Recognition of an isochorismatase-like domain-containing protein by a minibinder

A tryptophan in a surface loop marked the binding site on the target, an isochorismatase-like domain-containing protein. Near it lay a second loop and a helix lined with arginines.

Target sequence: MKVGNFSEQDVYNLSRKAYNEGNAQFEIITDKCALLVIDMQNEFVKPHWSPDWVPEATRQVPRIKRLIEHCRNKNIPVIFTVYSKTHNYLDRPITGKFMPGRYSELDIDFSQFYVEGRVWHELTPKEGEIVIKKSSYGAFYDTPLETILKNMGKDTVIISGTVTNFCCGATARQAYERSFKVIFGSDVTSSDDPEMQEPELKVLRKGFAKVLTSDEIIEALD

Starting binder, 84 residues: GYDLSNEDEMYAVIMIMLSALENAWDVMRAQGASDDDLLDEALSRYNDFMEEYGDEIDLDYLRDYLESFLKYNGYEQFLPYFRR

This is the structural model for those sequences.
Amino acid sequence: MKVGNFSEQDVYNLSRKAYNEGNAQFEIITDKCALLVIDMQNEFVKPHWSPDWVPEATRQVPRIKRLIEHCRNKNIPVIFTVYSKTHNYLDRPITGKFMPGRYSELDIDFSQFYVEGRVWHELTPKEGEIVIKKSSYGAFYDTPLETILKNMGKDTVIISGTVTNFCCGATARQAYERSFKVIFGSDVTSSDDPEMQEPELKVLRKGFAKVLTSDEIIEALD
Amino acid sequence: GYDLSNEDEMYAVIMIMLSALENAWDVMRAQGASDDDLLDEALSRYNDFMEEYGDEIDLDYLRDYLESFLKYNGYEQFLPYFRR
């Protein structure tokens, strides 16, 4: 066994390959997959309505719609999440109050946002499809998601939605820590700043997930 | 500007118009507007959109989303008033 002659360049080259090419080596098994559609709700998707609008989330809707339809055709469960105000905020991390939004610079009434957490109408869940209300970033945080997935016999989650480097990325990490295989959709997730997309994809590719385009996911789920 | 040869951009510009209409309808209904008032607003915004994008937009694509939007909002009966 050889130890101990790695240059700085050697270790950076290894890291860069992992960030760019990815490390994940699991096979994708269709019957073990569930699709998560994270927070594709009016507050993030509806143009001009909320100060939290993610314009890239609107642009990705046609691709997410195609992925959802493929999963339905293959009898792959499609599970939606929405972030909403519930339980007088008793159901979420109190430390969130230390991360206030920058909304004091705006003259708007915030009381209407996140009340219902309505999925964007072009992605309306079908009868029988699960919609989970989340109280924080990650979809597994104090939700029944893990139990639901395990009772369905799923060991692989496909992540789509918004925001890439918040709710989607947090969910990917939570799934990994719960022994789920993670597929992260590079063009069916979106960030509130396009420059933040690739940095998050790099982290996920190296350590947490297979990072694939929607076309690659659809091909793999045949 | 928007590159309407790109589906992402075409979807976005259509949804910008429809969402602005939906927001206007919410205000108008809260103020007691009639269905005729709502139709007039929708036609005005559609005509403005067509003036700006009508030569570039995929018309079948636009009409599919317009129909879906009208059905979703409970105004499918408005569809015949929109010029193809």

All structures and outcomes described here were computed, and none was measured in the laboratory.

The target's tryptophan, Trp120, met binder helix 1, hydrogen bonding with Tyr11 and resting against Met15. On the same helix, Glu7, Asp8, Glu9 and Glu22 formed salt bridges with target Arg66, Arg63, Arg59 and Lys46, respectively. From binder helix 3, Tyr65 reached target Glu122 and Tyr72 reached target His121. Each mutant carried substitutions in the binder and was made from, and compared with, the running best, initially the starting design.

1. E9K was predicted to destabilize the complex severely. Glu9 had paired with target Arg59, and with lysine in its place the binder could not be positioned reliably. Setting one positive charge beside another was the likely cause.

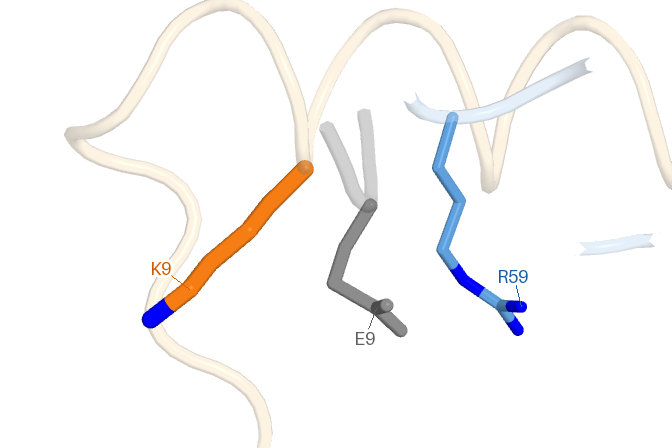
The E9K substitution near target Arg59, with the old side chain in gray, the new one in orange and the target in blue. These views use one predicted model apiece and draw its polar contacts as dashes; the text follows the consensus of the predictions, so the two can differ.

2. Y2W made no appreciable difference to predicted binding and was not kept. In a binder loop, Tyr2 had only grazed target Arg59, whereas the larger tryptophan lay against it. The salt bridge from binder Glu9 to that arginine disappeared, so the gain and the loss may have cancelled.

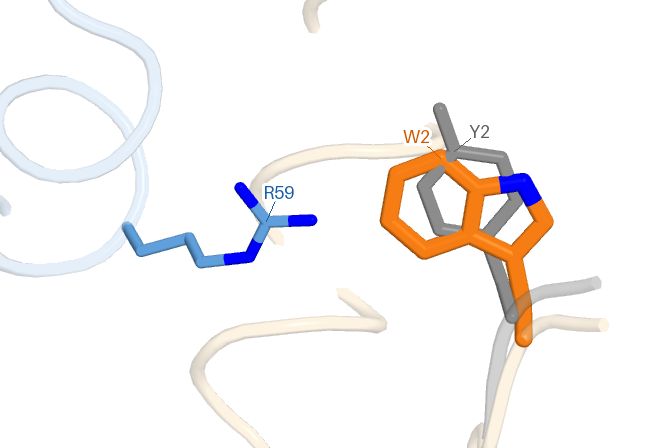
The Y2W substitution beside target Arg59.

3. E7Q with E9H gave a far poorer predicted binder. Glu7 had touched target Pro62 and paired with Arg66, while Glu9 had paired with target Arg59. The mutant found no dependable placement. Removing negative charge opposite the arginines plausibly accounted for this, although the share of each substitution was unknown.

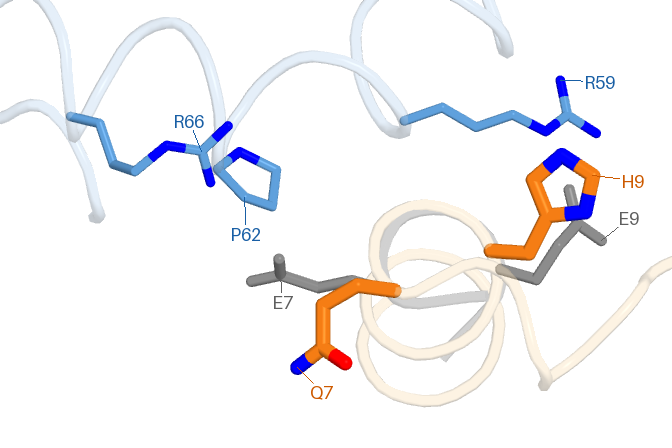
E7Q and E9H with target Arg59, Pro62 and Arg66.

4. S19I was expected to hurt binding. The small serine on helix 1 had fitted against target Lys46 and Pro47. A bulkier, β-branched isoleucine may have crowded that loop, but the modelled arrangement was too uncertain to show it.

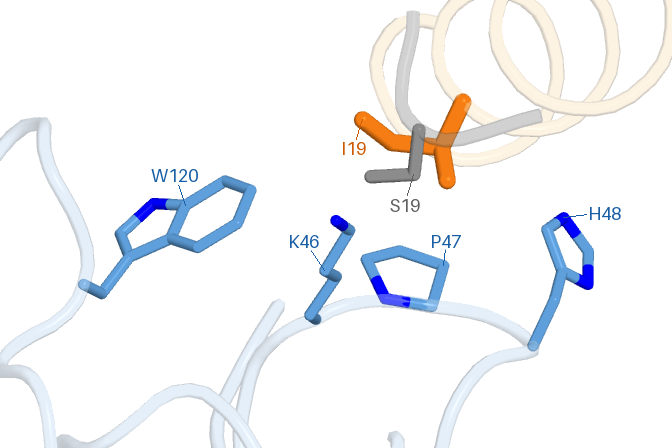
S19I with target Lys46, Pro47, His48 and Trp120.

5. Y11T with N23H brought a large predicted loss. Tyr11 had lain across target Thr58, Val61 and Pro62 while bonding to Trp120, and Asn23, farther along helix 1, had hydrogen bonded to target Lys46. No well-defined complex emerged. Threonine was probably too short to stand in for tyrosine, though the histidine could also have contributed.

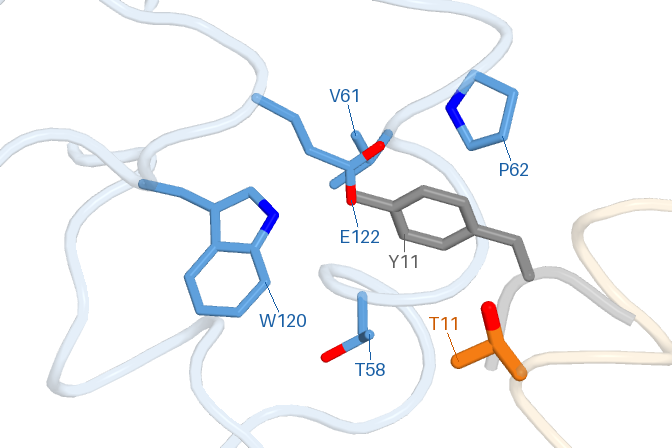
Y11T with target Thr58, Val61, Pro62, Trp120 and Glu122.

6. I16V with A20P was predicted to be harmful. Ile16 had contacted target Pro47 and His48, Ala20 had made no lasting contact, and the mutant's position was unresolved. Valine shortened a contacting side chain, while proline, lacking a backbone amide hydrogen, may have distorted helix 1. This mutant could not separate the two effects.

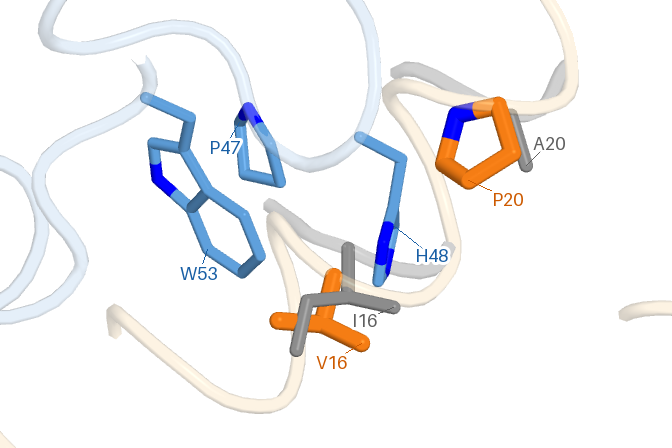
I16V and A20P with target Pro47, His48 and Trp53.

7. E9M with S68A was expected to hurt badly. Methionine could not reproduce the ion pair between Glu9 and target Arg59, while Ser68 on helix 3 had merely brushed target Glu122. Loss of the charge seemed the likelier cause, but no trustworthy structure was obtained. The starting design remained the running best.

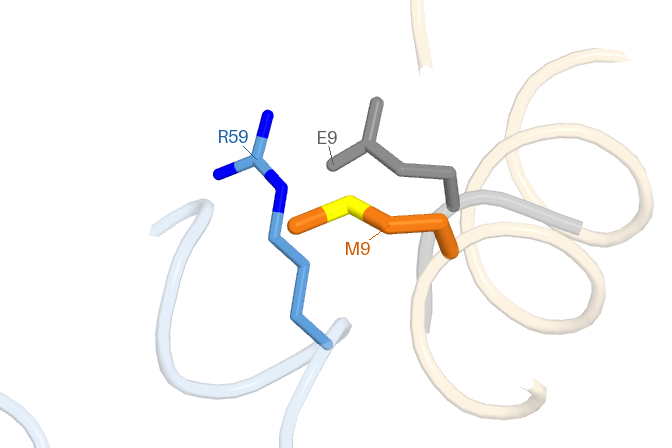
The E9M substitution opposite target Arg59.

8. Y72R was predicted to stabilize the complex, and this mutant became the running best. Tyr72 on helix 3 had leaned on target His121, and arginine kept that contact while adding a hydrogen bond to it. Its long, flexible side chain, tipped with donors, apparently suited this loop. Elsewhere, binder Tyr11 gained contact with target Glu122 and binder Ile16 gained a backbone hydrogen bond to target His48, while binder Asn23 lost its bond to target Lys46.

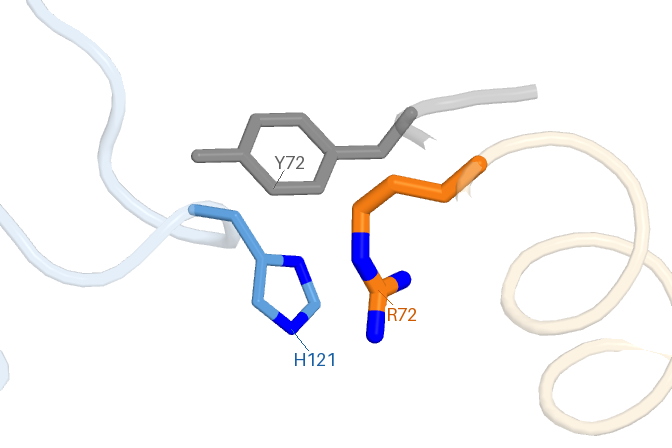
The Y72R substitution beside target His121.

9. Y65H left predicted binding essentially unchanged. In the running best, Tyr65 on helix 3 only skimmed target Glu122, and histidine did the same. A hydrogen bond appeared between binder Tyr11 and that glutamate without evident benefit, and the substitution was not carried forward.

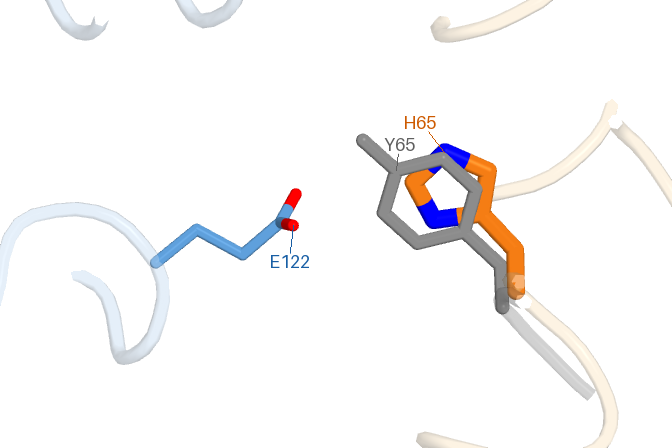
The Y65H substitution near target Glu122.

10. I16V with Y65H was predicted to be harmless, but offered no gain and was not kept. Ile16 had contacted target Pro47 and Trp53, with a backbone hydrogen bond to His48, and valine still lay against each of them. His65 stayed at the margin of target Glu122, to which binder Tyr11 again bonded. The tolerance of valine pointed to proline as the trouble in mutant 6, although the parent designs differed.

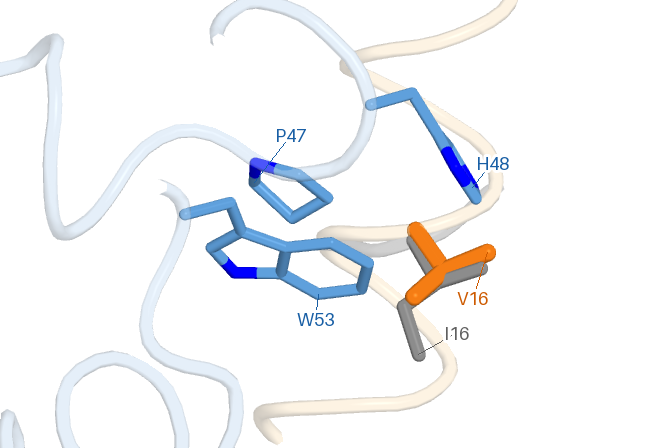
I16V with target Pro47, His48 and Trp53.

11. A12F with M15W yielded a predicted gain and became the running best, with Arg72 retained. On helix 1, Ala12 had reached only target Arg59, whereas phenylalanine also covered Trp53, Pro55 and Thr58. Trp15 kept the contact of Met15 with target Trp120 and extended it to His121. Binder Tyr11 and Tyr65 also gained hydrogen bonds to target Glu122. The larger rings probably buried more nonpolar surface, but neither could be credited alone.

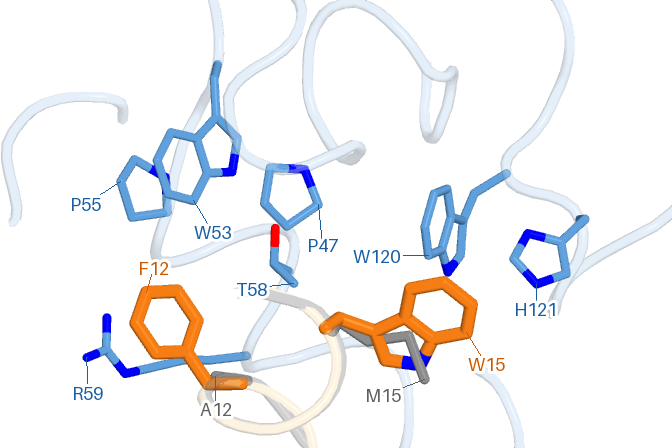
A12F and M15W with target Pro47, Trp53, Pro55, Thr58, Arg59, Trp120 and His121.

12. W15L with S19L produced a much poorer predicted binder. Leu15 touched target Pro47 and Trp120 but gave up His121, while Leu19 met target Pro47 as serine had. The binder also lost the contacts of Glu7 with target Pro62 and of Phe12 with target Pro55, along with the backbone bond from Ile16 to target His48. Together the leucines seemed to have loosened the fit along helix 1.

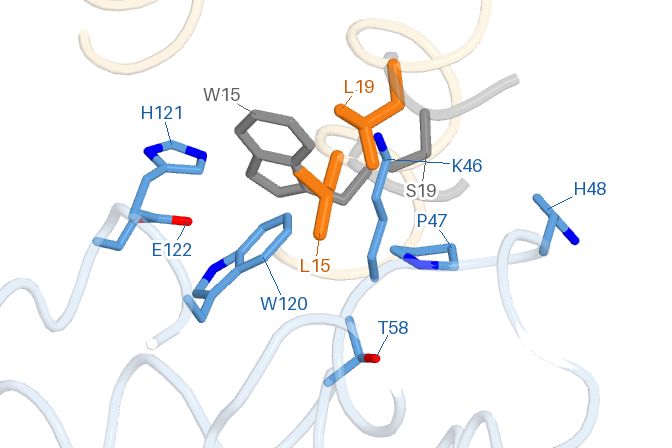
W15L and S19L with target Lys46, Pro47, His48, Thr58, Trp120, His121 and Glu122.

13. Y11F was predicted to destabilize the complex greatly. Tyr11 had nestled among target Thr58, Val61, Pro62 and Glu122, with hydrogen bonds to Trp120 and Glu122. Phenylalanine held no consistent contact, the binder shifted on the target, and binder Tyr65 lost its bond to target Glu122. Since only a hydroxyl had been removed, its hydrogen bonding very likely helped to fix the binder in place.

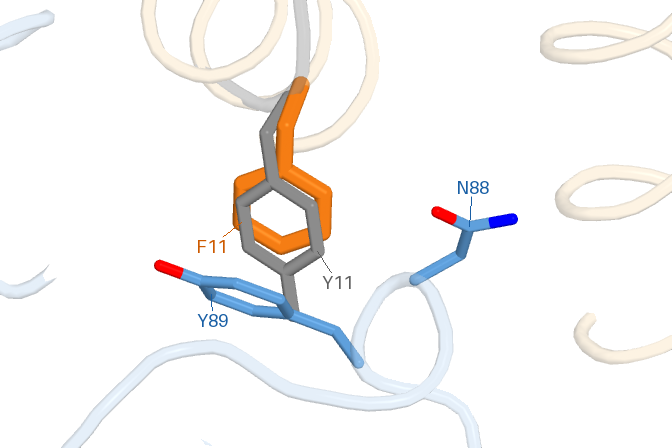
Y11F with target Asn88 and Tyr89, the old binder superimposed on the new pose.

14. E7P with F12Y led to a heavy predicted loss. Glu7 had engaged target Pro62 and Arg66, and Phe12 had covered target Trp53, Pro55, Thr58 and Arg59. Proline removed a charge and may have strained helix 1, while the added hydroxyl may have fitted poorly in a largely nonpolar patch. With no credible docking of the mutant, either explanation remained open.

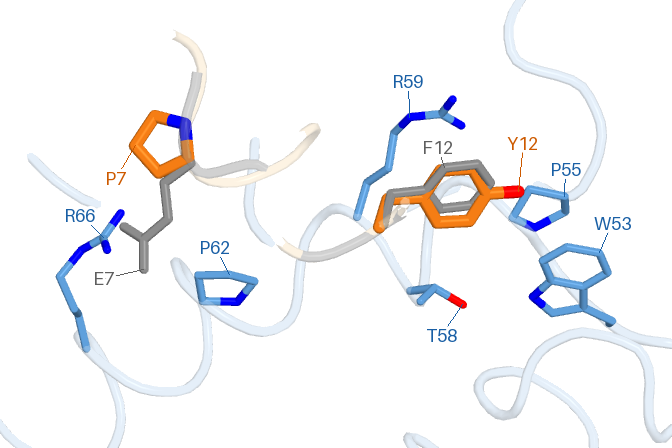
F12Y and E7P overlaid on the earlier design's pose, with target Trp53, Pro55, Thr58, Arg59, Pro62 and Arg66.

15. E7L with Y11V was predicted to be very harmful. Leu7 let go of target Pro62 and Arg66, and Val11 retained only target Pro62 from the tyrosine's network. Binder Trp15 gained contact and a hydrogen bond with target Glu122, but binder Tyr65 ceased to rest on that residue, as did binder Asp8 and Glu9 on target Arg59. The new contacts apparently could not make up for those removed.

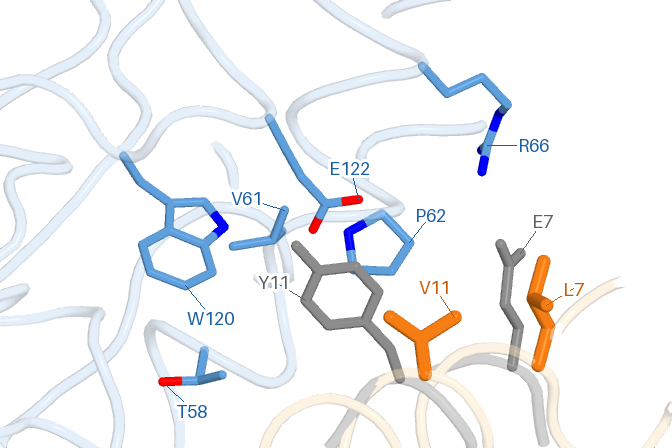
Y11V and E7L with target Thr58, Val61, Pro62, Arg66, Trp120 and Glu122.

16. I16R with R72K was expected to hurt severely. Ile16 had sat against target His48 and Trp53, and Arg72 had bonded to target His121. The mutant's contacts could not be established. A long, charged side chain may have been ill suited to the space beside those rings, and lysine may have lacked the reach and bonding geometry of Arg72.

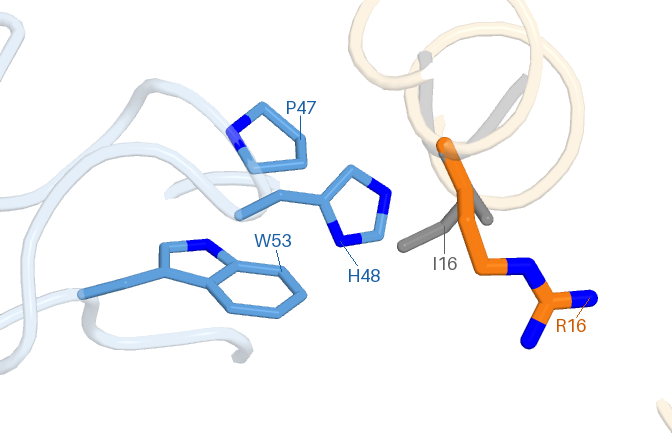
I16R overlaid on the earlier design's pose, with target Pro47, His48 and Trp53.

17. E9R made a poorer predicted binder. Glu9 had lain against target Arg59 and formed a salt bridge with it, whereas arginine made no persistent contact with the target. As with lysine in mutant 1, repulsion between like charges was a reasonable inference.

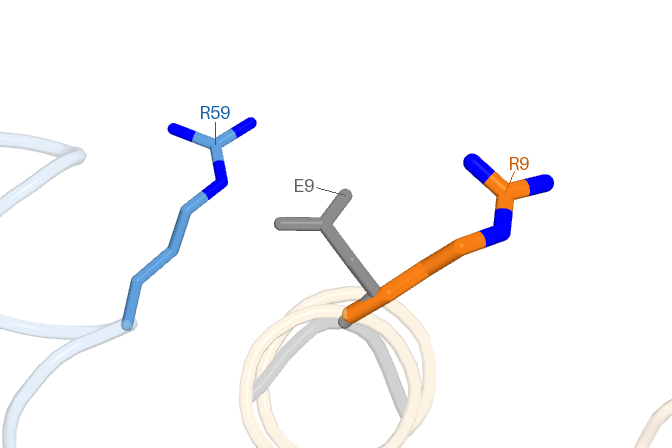
The E9R substitution opposite target Arg59.

The best design overall was mutant 11, which carried A12F, M15W and Y72R. It was a far better predicted binder than the starting design, and its interface was modelled with confidence.

Final sequence: GYDLSNEDEMYFVIWIMLSALENAWDVMRAQGASDDDLLDEALSRYNDFMEEYGDEIDLDYLRDYLESFLKRNGYEQFLPYFRR

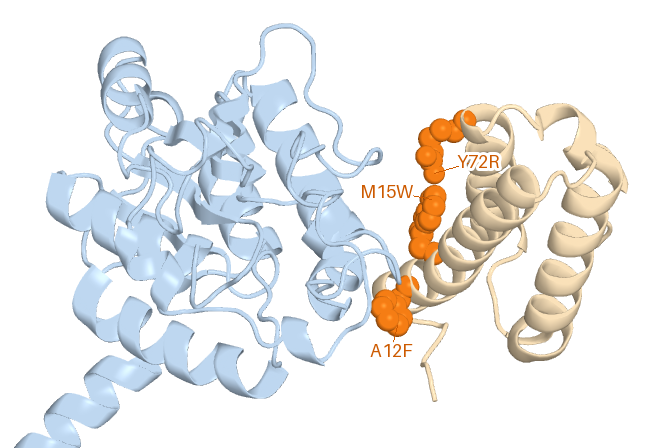
The final complex, with the target in pale blue, the binder in pale orange and the side chains that differ from the start as orange spheres.

For this target, the predictions favored a helix with an aromatic center and acidic flanks. Binder position 11 called for tyrosine, whose hydroxyl appeared to anchor it to target Trp120 and Glu122. Phe12 and Trp15 were favored as a pair, the first against target Trp53 and Pro55, the second against target Trp120 and His121. Position 16 accepted isoleucine or valine, and position 19 did best as a small serine. Binder Glu7, Asp8 and Glu9 matched the target's arginines and Glu22 matched target Lys46, although positions 8 and 22 were never varied. On helix 3, arginine was preferred to tyrosine at position 72, while position 65 tolerated histidine when tried.

The predictions disfavored a positive charge at position 9, loss of the Tyr11 hydroxyl and isoleucine at position 19. On the weaker evidence of paired substitutions, they also argued against neutralizing Glu7 or Glu9, replacing Trp15 with leucine, putting arginine at position 16 and introducing proline into helix 1.